Target, subunit IIB of a PTS sugar transporter from Bacillota: MKPTILVCCASSVATSTIVAGKVREILDDQGFDVEVIQSSFAEMNSKIEMRHPCLIMVTGAVSTPEDIPALVATPFLTGIGKEAIIEKMCEIVGQAVAGK

Starting binder, a nanobody (VHH): QVQLQESGGGLVQPGGSLRLSCAASGSDGEIEYIGWYRQAPGKQREPVAISTLGLPNLYAEPVKGRFTISRDNAQNKVYLQMNSLKPEDTAVYYCWLLDEETGEDSWGQGTQVTVSS

This is the structural model for those sequences.
Amino acid sequence: MKPTILVCCASSVATSTIVAGKVREILDDQGFDVEVIQSSFAEMNSKIEMRHPCLIMVTGAVSTPEDIPALVATPFLTGIGKEAIIEKMCEIVGQAVAGK
Amino acid sequence: QVQLQESGGGLVQPGGSLRLSCAASGSDGEIEYIGWYRQAPGKQREPVAISTLGLPNLYAEPVKGRFTISRDNAQNKVYLQMNSLKPEDTAVYYCWLLDEETGEDSWGQGTQVTVSS
């Protein structure tokens, strides 16, 4: 079963759509086979329960479960700090794939 | 439709300070993403400092430790305190806002900052 990444934004899906597109592109380029799903903050906990993501990426302030890695993905929207977020994302996804 | 108006630019000597201000109008709700970009002559516009509501501020590497972004949410304003200014900071500084619902950028008209002897 391939790892799932959950991308969350506050009240609409517009910013999570932008981030999800960049996440898919980067991980495809690195050779990872993953599923990227999107959520609002309101639906986030339900999506976590149903899909068990290995990584949560958020575009705003929201509380996430401590047992799932979480990254702030606003660098994909702003251009500040993209390289660091990409490195951490690939590390977390690589660990999830390896633990199979 | 959000409108952004910058102020506070000017001419300053190296080592000096300036404080930029940006007023946002026309927003119905809380402003999630707001900040500052700059564009020097002949260069691409680049991010400087970004405030996301409830998250730590983001700073481009050349300005870390010298610039501080802050907000006044009651007045829908954002500020950029620029200290220890260098000639390399010379640029037009633009206020920027990203609409969370639509994903669309809004830009101010820009305010010139010139750091020169």
């Amino acid at each position: 079963m391939k790892p799932t990444i959950l991308v969350c934004c506050a009240s609409s899906v517009a910013t999570s759509t932008i981030v999800a597109g960049k996440v898919r592109e980067i991980l495809d380029d690195q050779g990872f086979d993953v599923e990227v799903i999107q959520s609002s903050f309101a639906e986030m906990n339900s999506k976590i329960e149903m899909r068990h993501p290995c990584l949560i990426m958020v575009t705003g302030a929201v509380s996430t479960p401590e047992d799932i890695p979480a990254l702030v993905a606003t660098p994909f929207l702003t251009g500040i700090g993209k390289e660091a977020i990409i490195e951490k994302m690939c590390e977390i996804v690589g660990q999830a794939v390896a633990g199979k | 439709q959000v409108q952004l108006q910058e102020s506070g630019g000017g001419l300053v000597q190296p080592g000096g300070s300036l404080r930029l201000s940006c007023a946002a109008s026309g927003s119905d709700g809380e402003i999630e993403y707001i900040g500052w970009y700059r564009q020097a002559p002949g260069k691409q516009r680049e991010p400087v400092a970004i405030s996301t509501l409830g998250l730590p501020n983001l700073y481009a590497e050349p300005v870390k430790g010298r610039f501080t972004i802050s907000r006044d949410n009651a007045q829908n304003k954002v500020y950029l305190q620029m200290n220890s200014l260098k000639p390399e900071d010379t640029a037009v500084y633009y206020c920027w806002l990203l609409d969370e619902e639509t994903g669309e950028d809004s830009w101010g008209q820009g305010t010139q900052v010139t750091v020169s002897s």

The target site includes loop residues A10–S12, T59–A61, G79 and I80, and helical residues A14, T15, I18, T74, P75, L77 and T78. Nanobody numbering is sequential, not an antibody scheme. All structures, and all verdicts on whether binding rises, falls or holds, come from computation rather than measurement. Every replacement is made in the binder's template, the best design so far.

## Mutant 1: CDR2

What does T52→N + G54→K do?

Prediction: The modelled interaction gets much weaker. In the template, T52 grazes target T59 and T74, and G54 grazes A61. The mutant has no reliable pose, and such light contacts do not explain the loss.

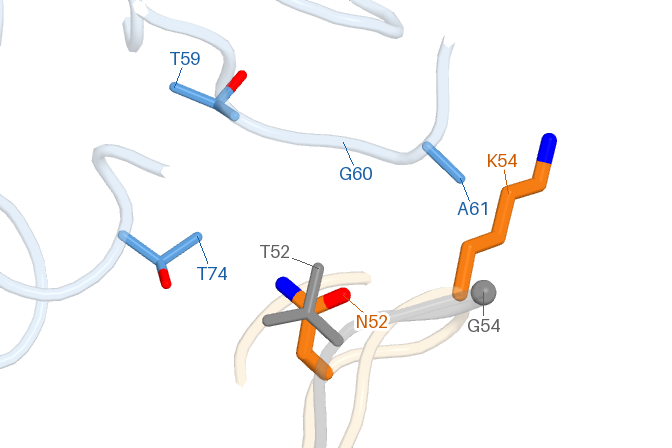
T52→N + G54→K near target T59, G60, A61 and T74, with old side chains gray, new ones orange and target residues blue. Here and below, any dashes link polar atoms that lie close in one sampled model; the text follows the consensus of the predictions, so the two can differ.

## Mutant 2: CDR2 and CDR3

How does I50→M + G54→N + L98→A fare?

Prediction: It is predicted to be strongly deleterious. Template I50 rests on target T78, and L98 on L77; the mutant cannot be placed with confidence. Alanine may be too short to cover L77, but any of the replacements could be responsible.

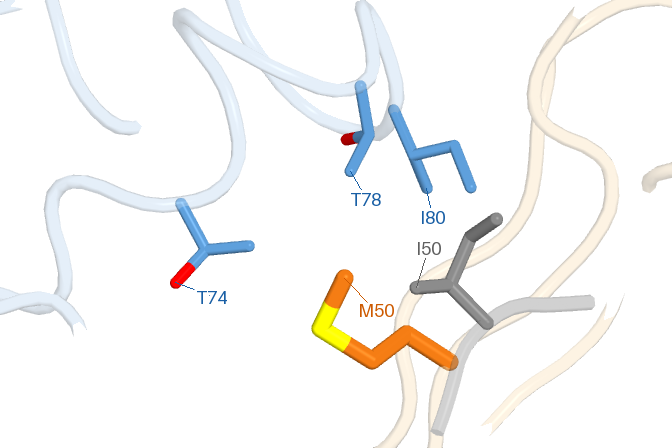
I50→M near target T74, T78 and I80.

## Mutant 3: Two leucines

What follows from L55→V + L98→P?

Prediction: Modelled binding weakens sharply. The leucines lie against target G60 and A61 (L55) and L77 (L98), and no dependable pose emerges without them. Valine has less reach and proline constrains the backbone; either might matter.

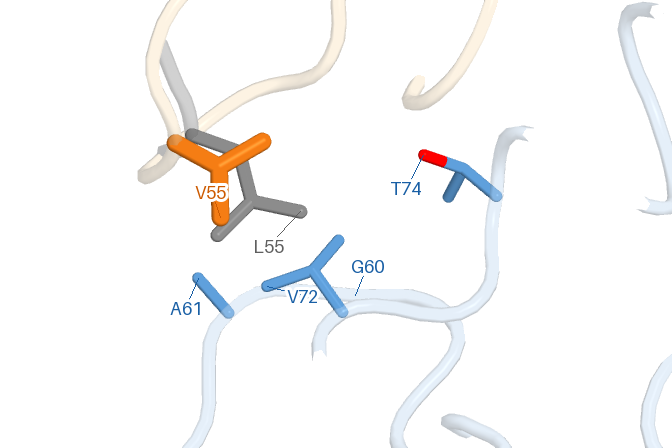
L55→V, laid onto the template's pose, near target G60, A61, V72 and T74.

## Mutant 4: CDR3

What is the effect of E100→S?

Prediction: It is predicted to be neutral. E100 hydrogen-bonds to target S11 and the A10 backbone, and through its own backbone to S12. Serine loses the A10 bond but keeps the others, suggesting that neither that bond nor the negative charge is essential.

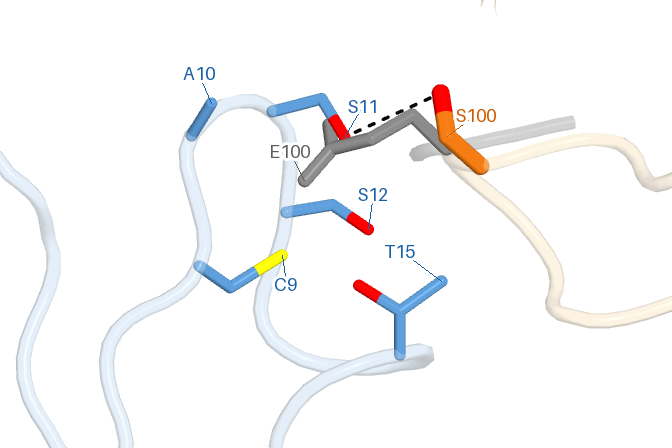
E100→S near target A10, S11 and S12.

## Mutant 5: CDR2

How does T52→S + L55→F + L58→R compare?

Prediction: A much weaker interaction is expected. Template L55 covers target G60 and A61, and L58 leans on I80, whereas the mutant's pose is uncertain. A bulky ring or a positive charge may suit these surfaces poorly, though no replacement is isolated.

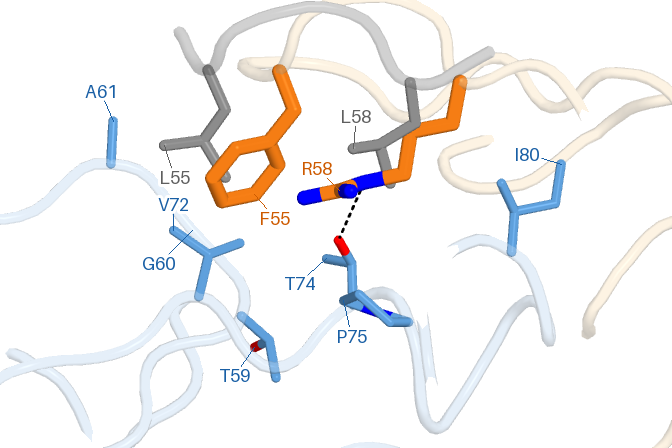
L55→F + L58→R near target G60, A61, V72, T74, P75 and I80.

## Mutant 6: CDR3

What happens with E100→Q?

Prediction: The modelled interaction holds steady. Glutamine, similar in size but uncharged, gives up the hydrogen bonds to target A10 and S11 and keeps the backbone bond to S12. As with serine, this implies that the backbone may matter more here than the carboxylate.

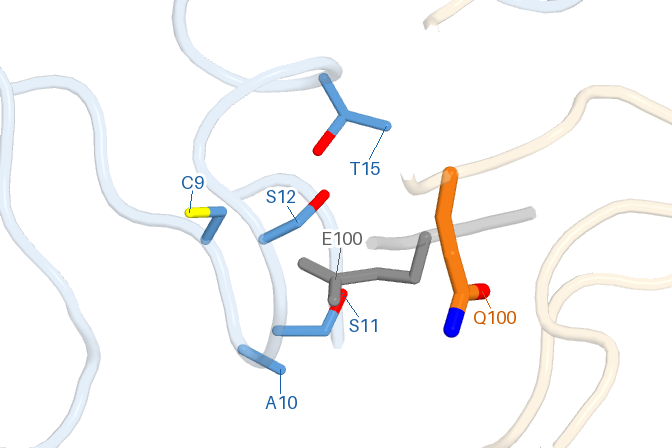
E100→Q near target A10, S11 and S12.

## Mutant 7: CDR2 and CDR3

What does T52→V + L55→Y + W96→S do?

Prediction: The combination is predicted to be highly deleterious. Template W96 only brushes target L77 and T78, and the mutant gives no trustworthy pose. Tyrosine might crowd target G60 and A61, or removing tryptophan might unsettle the nanobody itself.

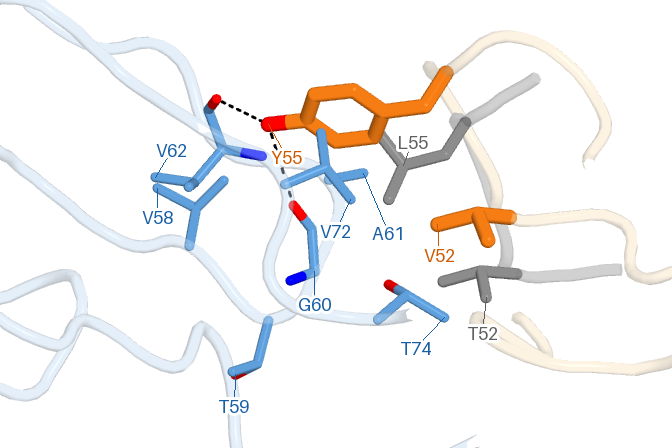
T52→V + L55→Y near target T59, G60, A61, V72 and T74.

## Mutant 8: CDR2 and CDR3

How does T52→I + L98→F fare?

Prediction: Computed binding is essentially unchanged. I52 settles against target T74, which threonine only grazed. F98 keeps L77 and reaches T15, and the binder's E100 backbone gains a hydrogen bond to T15. Larger hydrophobic groups appear to fit, but without net benefit, so the template stays.

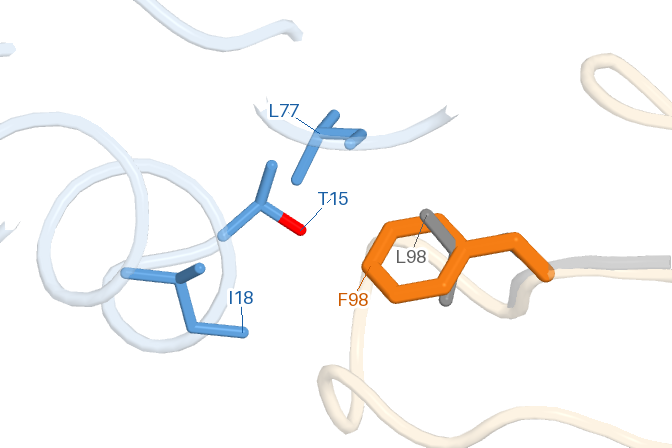
L98→F near target T15, I18 and L77.

## Mutant 9: CDR1

What follows from Y33→T?

Prediction: The modelled interaction gets far weaker. Y33 hydrogen-bonds to both the side chain and backbone of target T59 and lies against L77. With threonine there is no convincing pose. It also has a hydroxyl, but probably lacks the reach and ring surface to do both jobs.

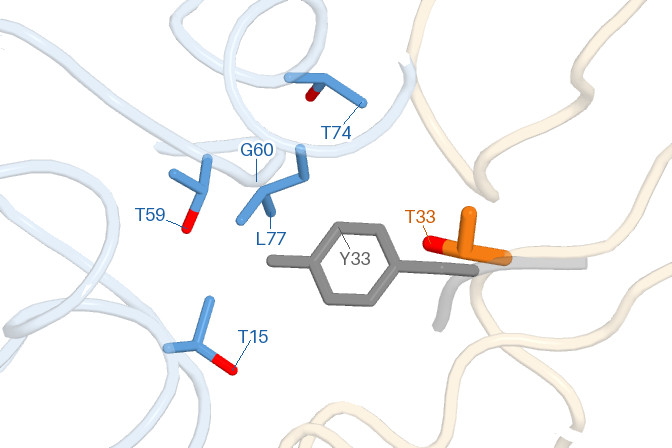
Y33→T near target T15, T59 and L77.

## Mutant 10: CDR2

What is the effect of G54→R?

Prediction: It is predicted to be deleterious. Glycine just skims target A61, and arginine leaves the pose unresolved. Space may be tight, or the loop may need backbone angles that glycine adopts most easily.

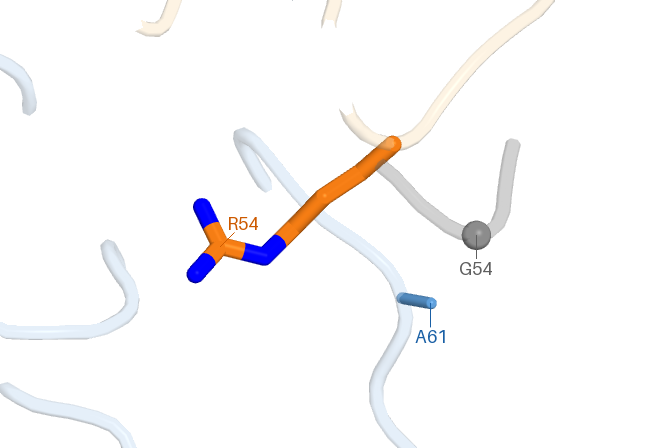
G54→R near target A61.

## Mutant 11: CDR1 and CDR2

How does E32→Y + L53→V + Y59→V compare?

Prediction: The modelled interaction gets stronger, and this becomes the template. E32 only grazed target A10, while Y32 lies against A10 and G60, small residues that a flat ring can cover. Binder positions 53 and 59 still just brush target A61 and I80, respectively. Tyrosine is thus the plausible contributor, though it is not tested alone.

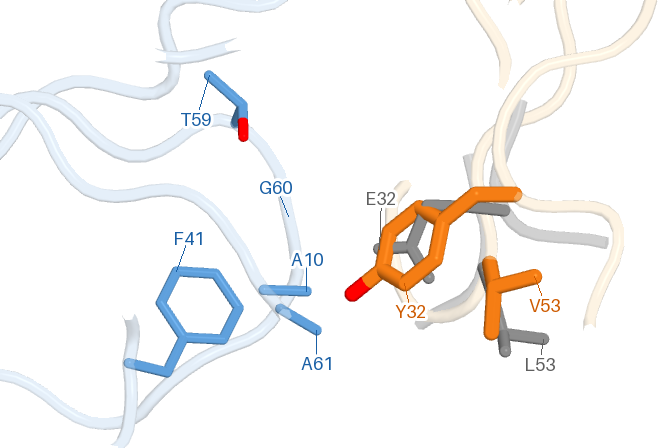
E32→Y + L53→V near target A10, F41, G60 and A61.

## Mutant 12: CDR2

What happens with G54→D?

Prediction: Expected binding falls steeply. Aspartate makes closer contact with target A61, and binder I50 reaches I80, but E100 loses its hold on A10 and its hydrogen bond to the S11 backbone. The binder may be shifting to accommodate a side chain. Every mutant replacing G54 so far loses ground, whatever the charge, which points to size or loop shape.

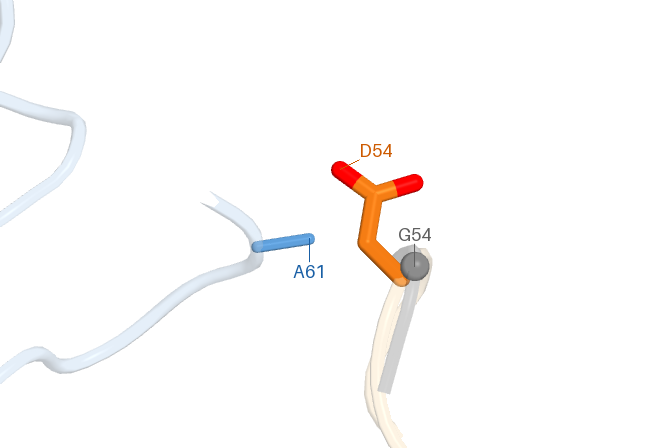
G54→D near target A61.

## Mutant 13: CDR3

What does G103→A do?

Prediction: It is predicted to be neutral, and is not retained. Glycine skims target A14 and I18; alanine's methyl nestles against both and T15. Binder E100 gains a hydrogen bond to T15, while E101 loses its backbone bond to S12, so gains and losses may cancel.

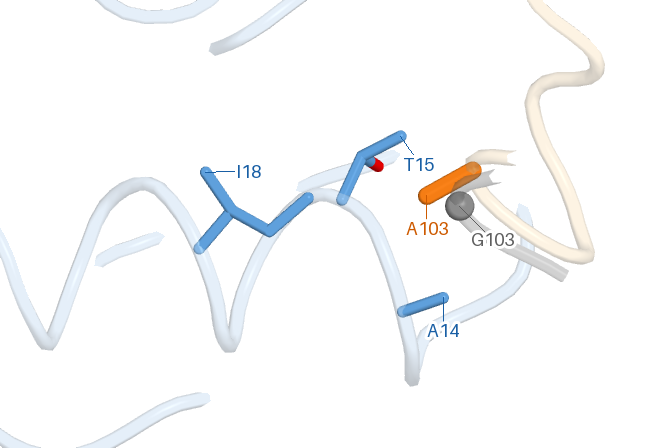
G103→A near target A14, T15 and I18.

## Mutant 14: CDR2

How does I50→S fare?

Prediction: This replacement is predicted to be beneficial and joins the template. Serine rests on target T78 as isoleucine did, and binder L58 now reaches P75. The smaller side chain may let the surfaces settle closer.

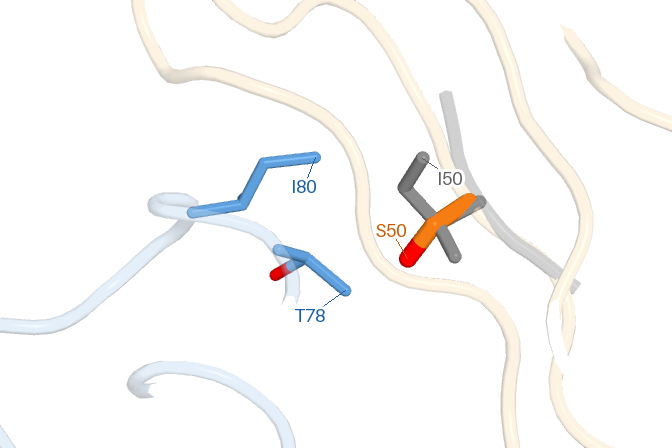
I50→S near target T78 and I80.

## Mutant 15: CDR2 and CDR3

What follows from S50→G + E100→M?

Prediction: The modelled interaction becomes much weaker. G50 loses target T78 and merely brushes I80. M100 has a backbone bond to S12 but none of glutamate's contacts with A10 and S11. Binder Y32 also leaves A10, although E101 gains a hydrogen bond to S11. Stripping position 50 bare or putting a nonpolar group beside the serine loop could each be costly.

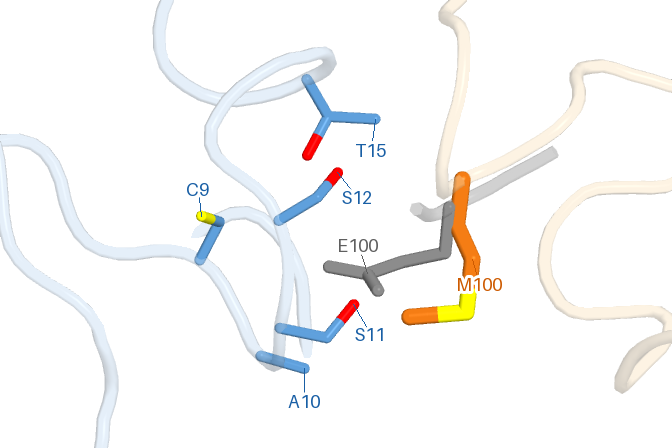
E100→M near target A10, S11 and S12.

## Mutant 16: CDR2 and CDR3

What is the effect of L58→E + G103→A?

Prediction: Modelled binding strengthens, and both replacements are kept. E58 preserves leucine's contacts with target P75 and I80, lies against T74, and hydrogen-bonds to T74 and T78, whose hydroxyls suit a carboxylate. A103 goes from glycine's glancing contact to resting on A14 and T15. Since G103→A alone is neutral on an earlier template, glutamate is the likelier source of the gain.

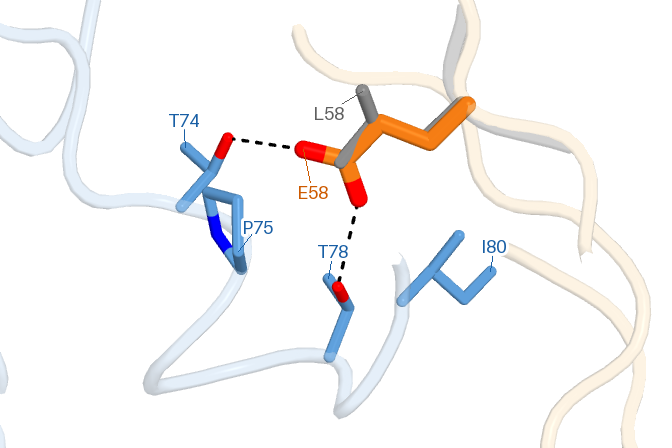
L58→E near target T74, P75, T78 and I80.

## The resulting design

Mutant 16 is the best overall: QVQLQESGGGLVQPGGSLRLSCAASGSDGEIYYIGWYRQAPGKQREPVASSTVGLPNEVAEPVKGRFTISRDNAQNKVYLQMNSLKPEDTAVYYCWLLDEETAEDSWGQGTQVTVSS

It carries E32→Y + I50→S + L53→V + L58→E + Y59→V + G103→A. Its interface is modelled with confidence, and its predicted interaction is far stronger than the starting binder's.

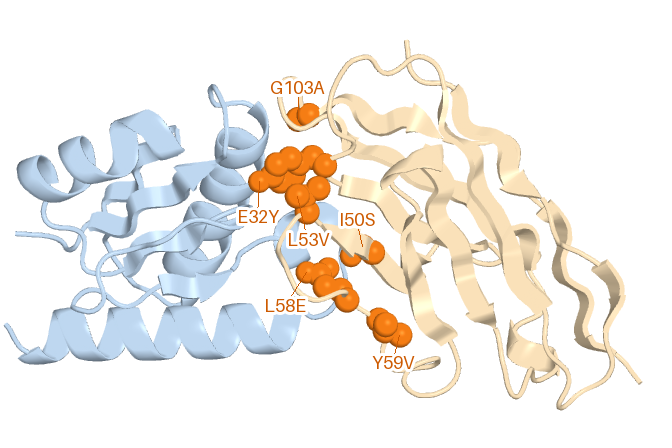
The final complex, with the target pale blue, the binder pale orange and side chains that differ from the start as orange spheres.

## What this target wants

The predictions favor tyrosine at binder position 33, joining hydrogen bonds to target T59 with packing on L77. They also favor, with less direct evidence, a ring at 32 over target A10 and G60, and a glutamate at 58 that meets target T74 and T78. Position 50 does best with a small side chain that still touches T78.

Hydrophobic cover comes from binder L55 over target G60, A61 and V72, and from leucine or phenylalanine at 98 over L77. In the framework, Y37 hydrogen-bonds to the target's T78 backbone and P47 rests on G79 and I80, though neither is varied. Binder position 100 accepts polar side chains of different lengths beside target A10–S12, and 103 accepts glycine or alanine.

The predictions argue most directly against shortening Y33 or replacing G54. Replacing L55 or W96, alanine or proline at 98, and glycine at 50 with methionine at 100 also warrant caution, although these appear only in combinations. Extra contacts alone do not ensure stronger predicted binding.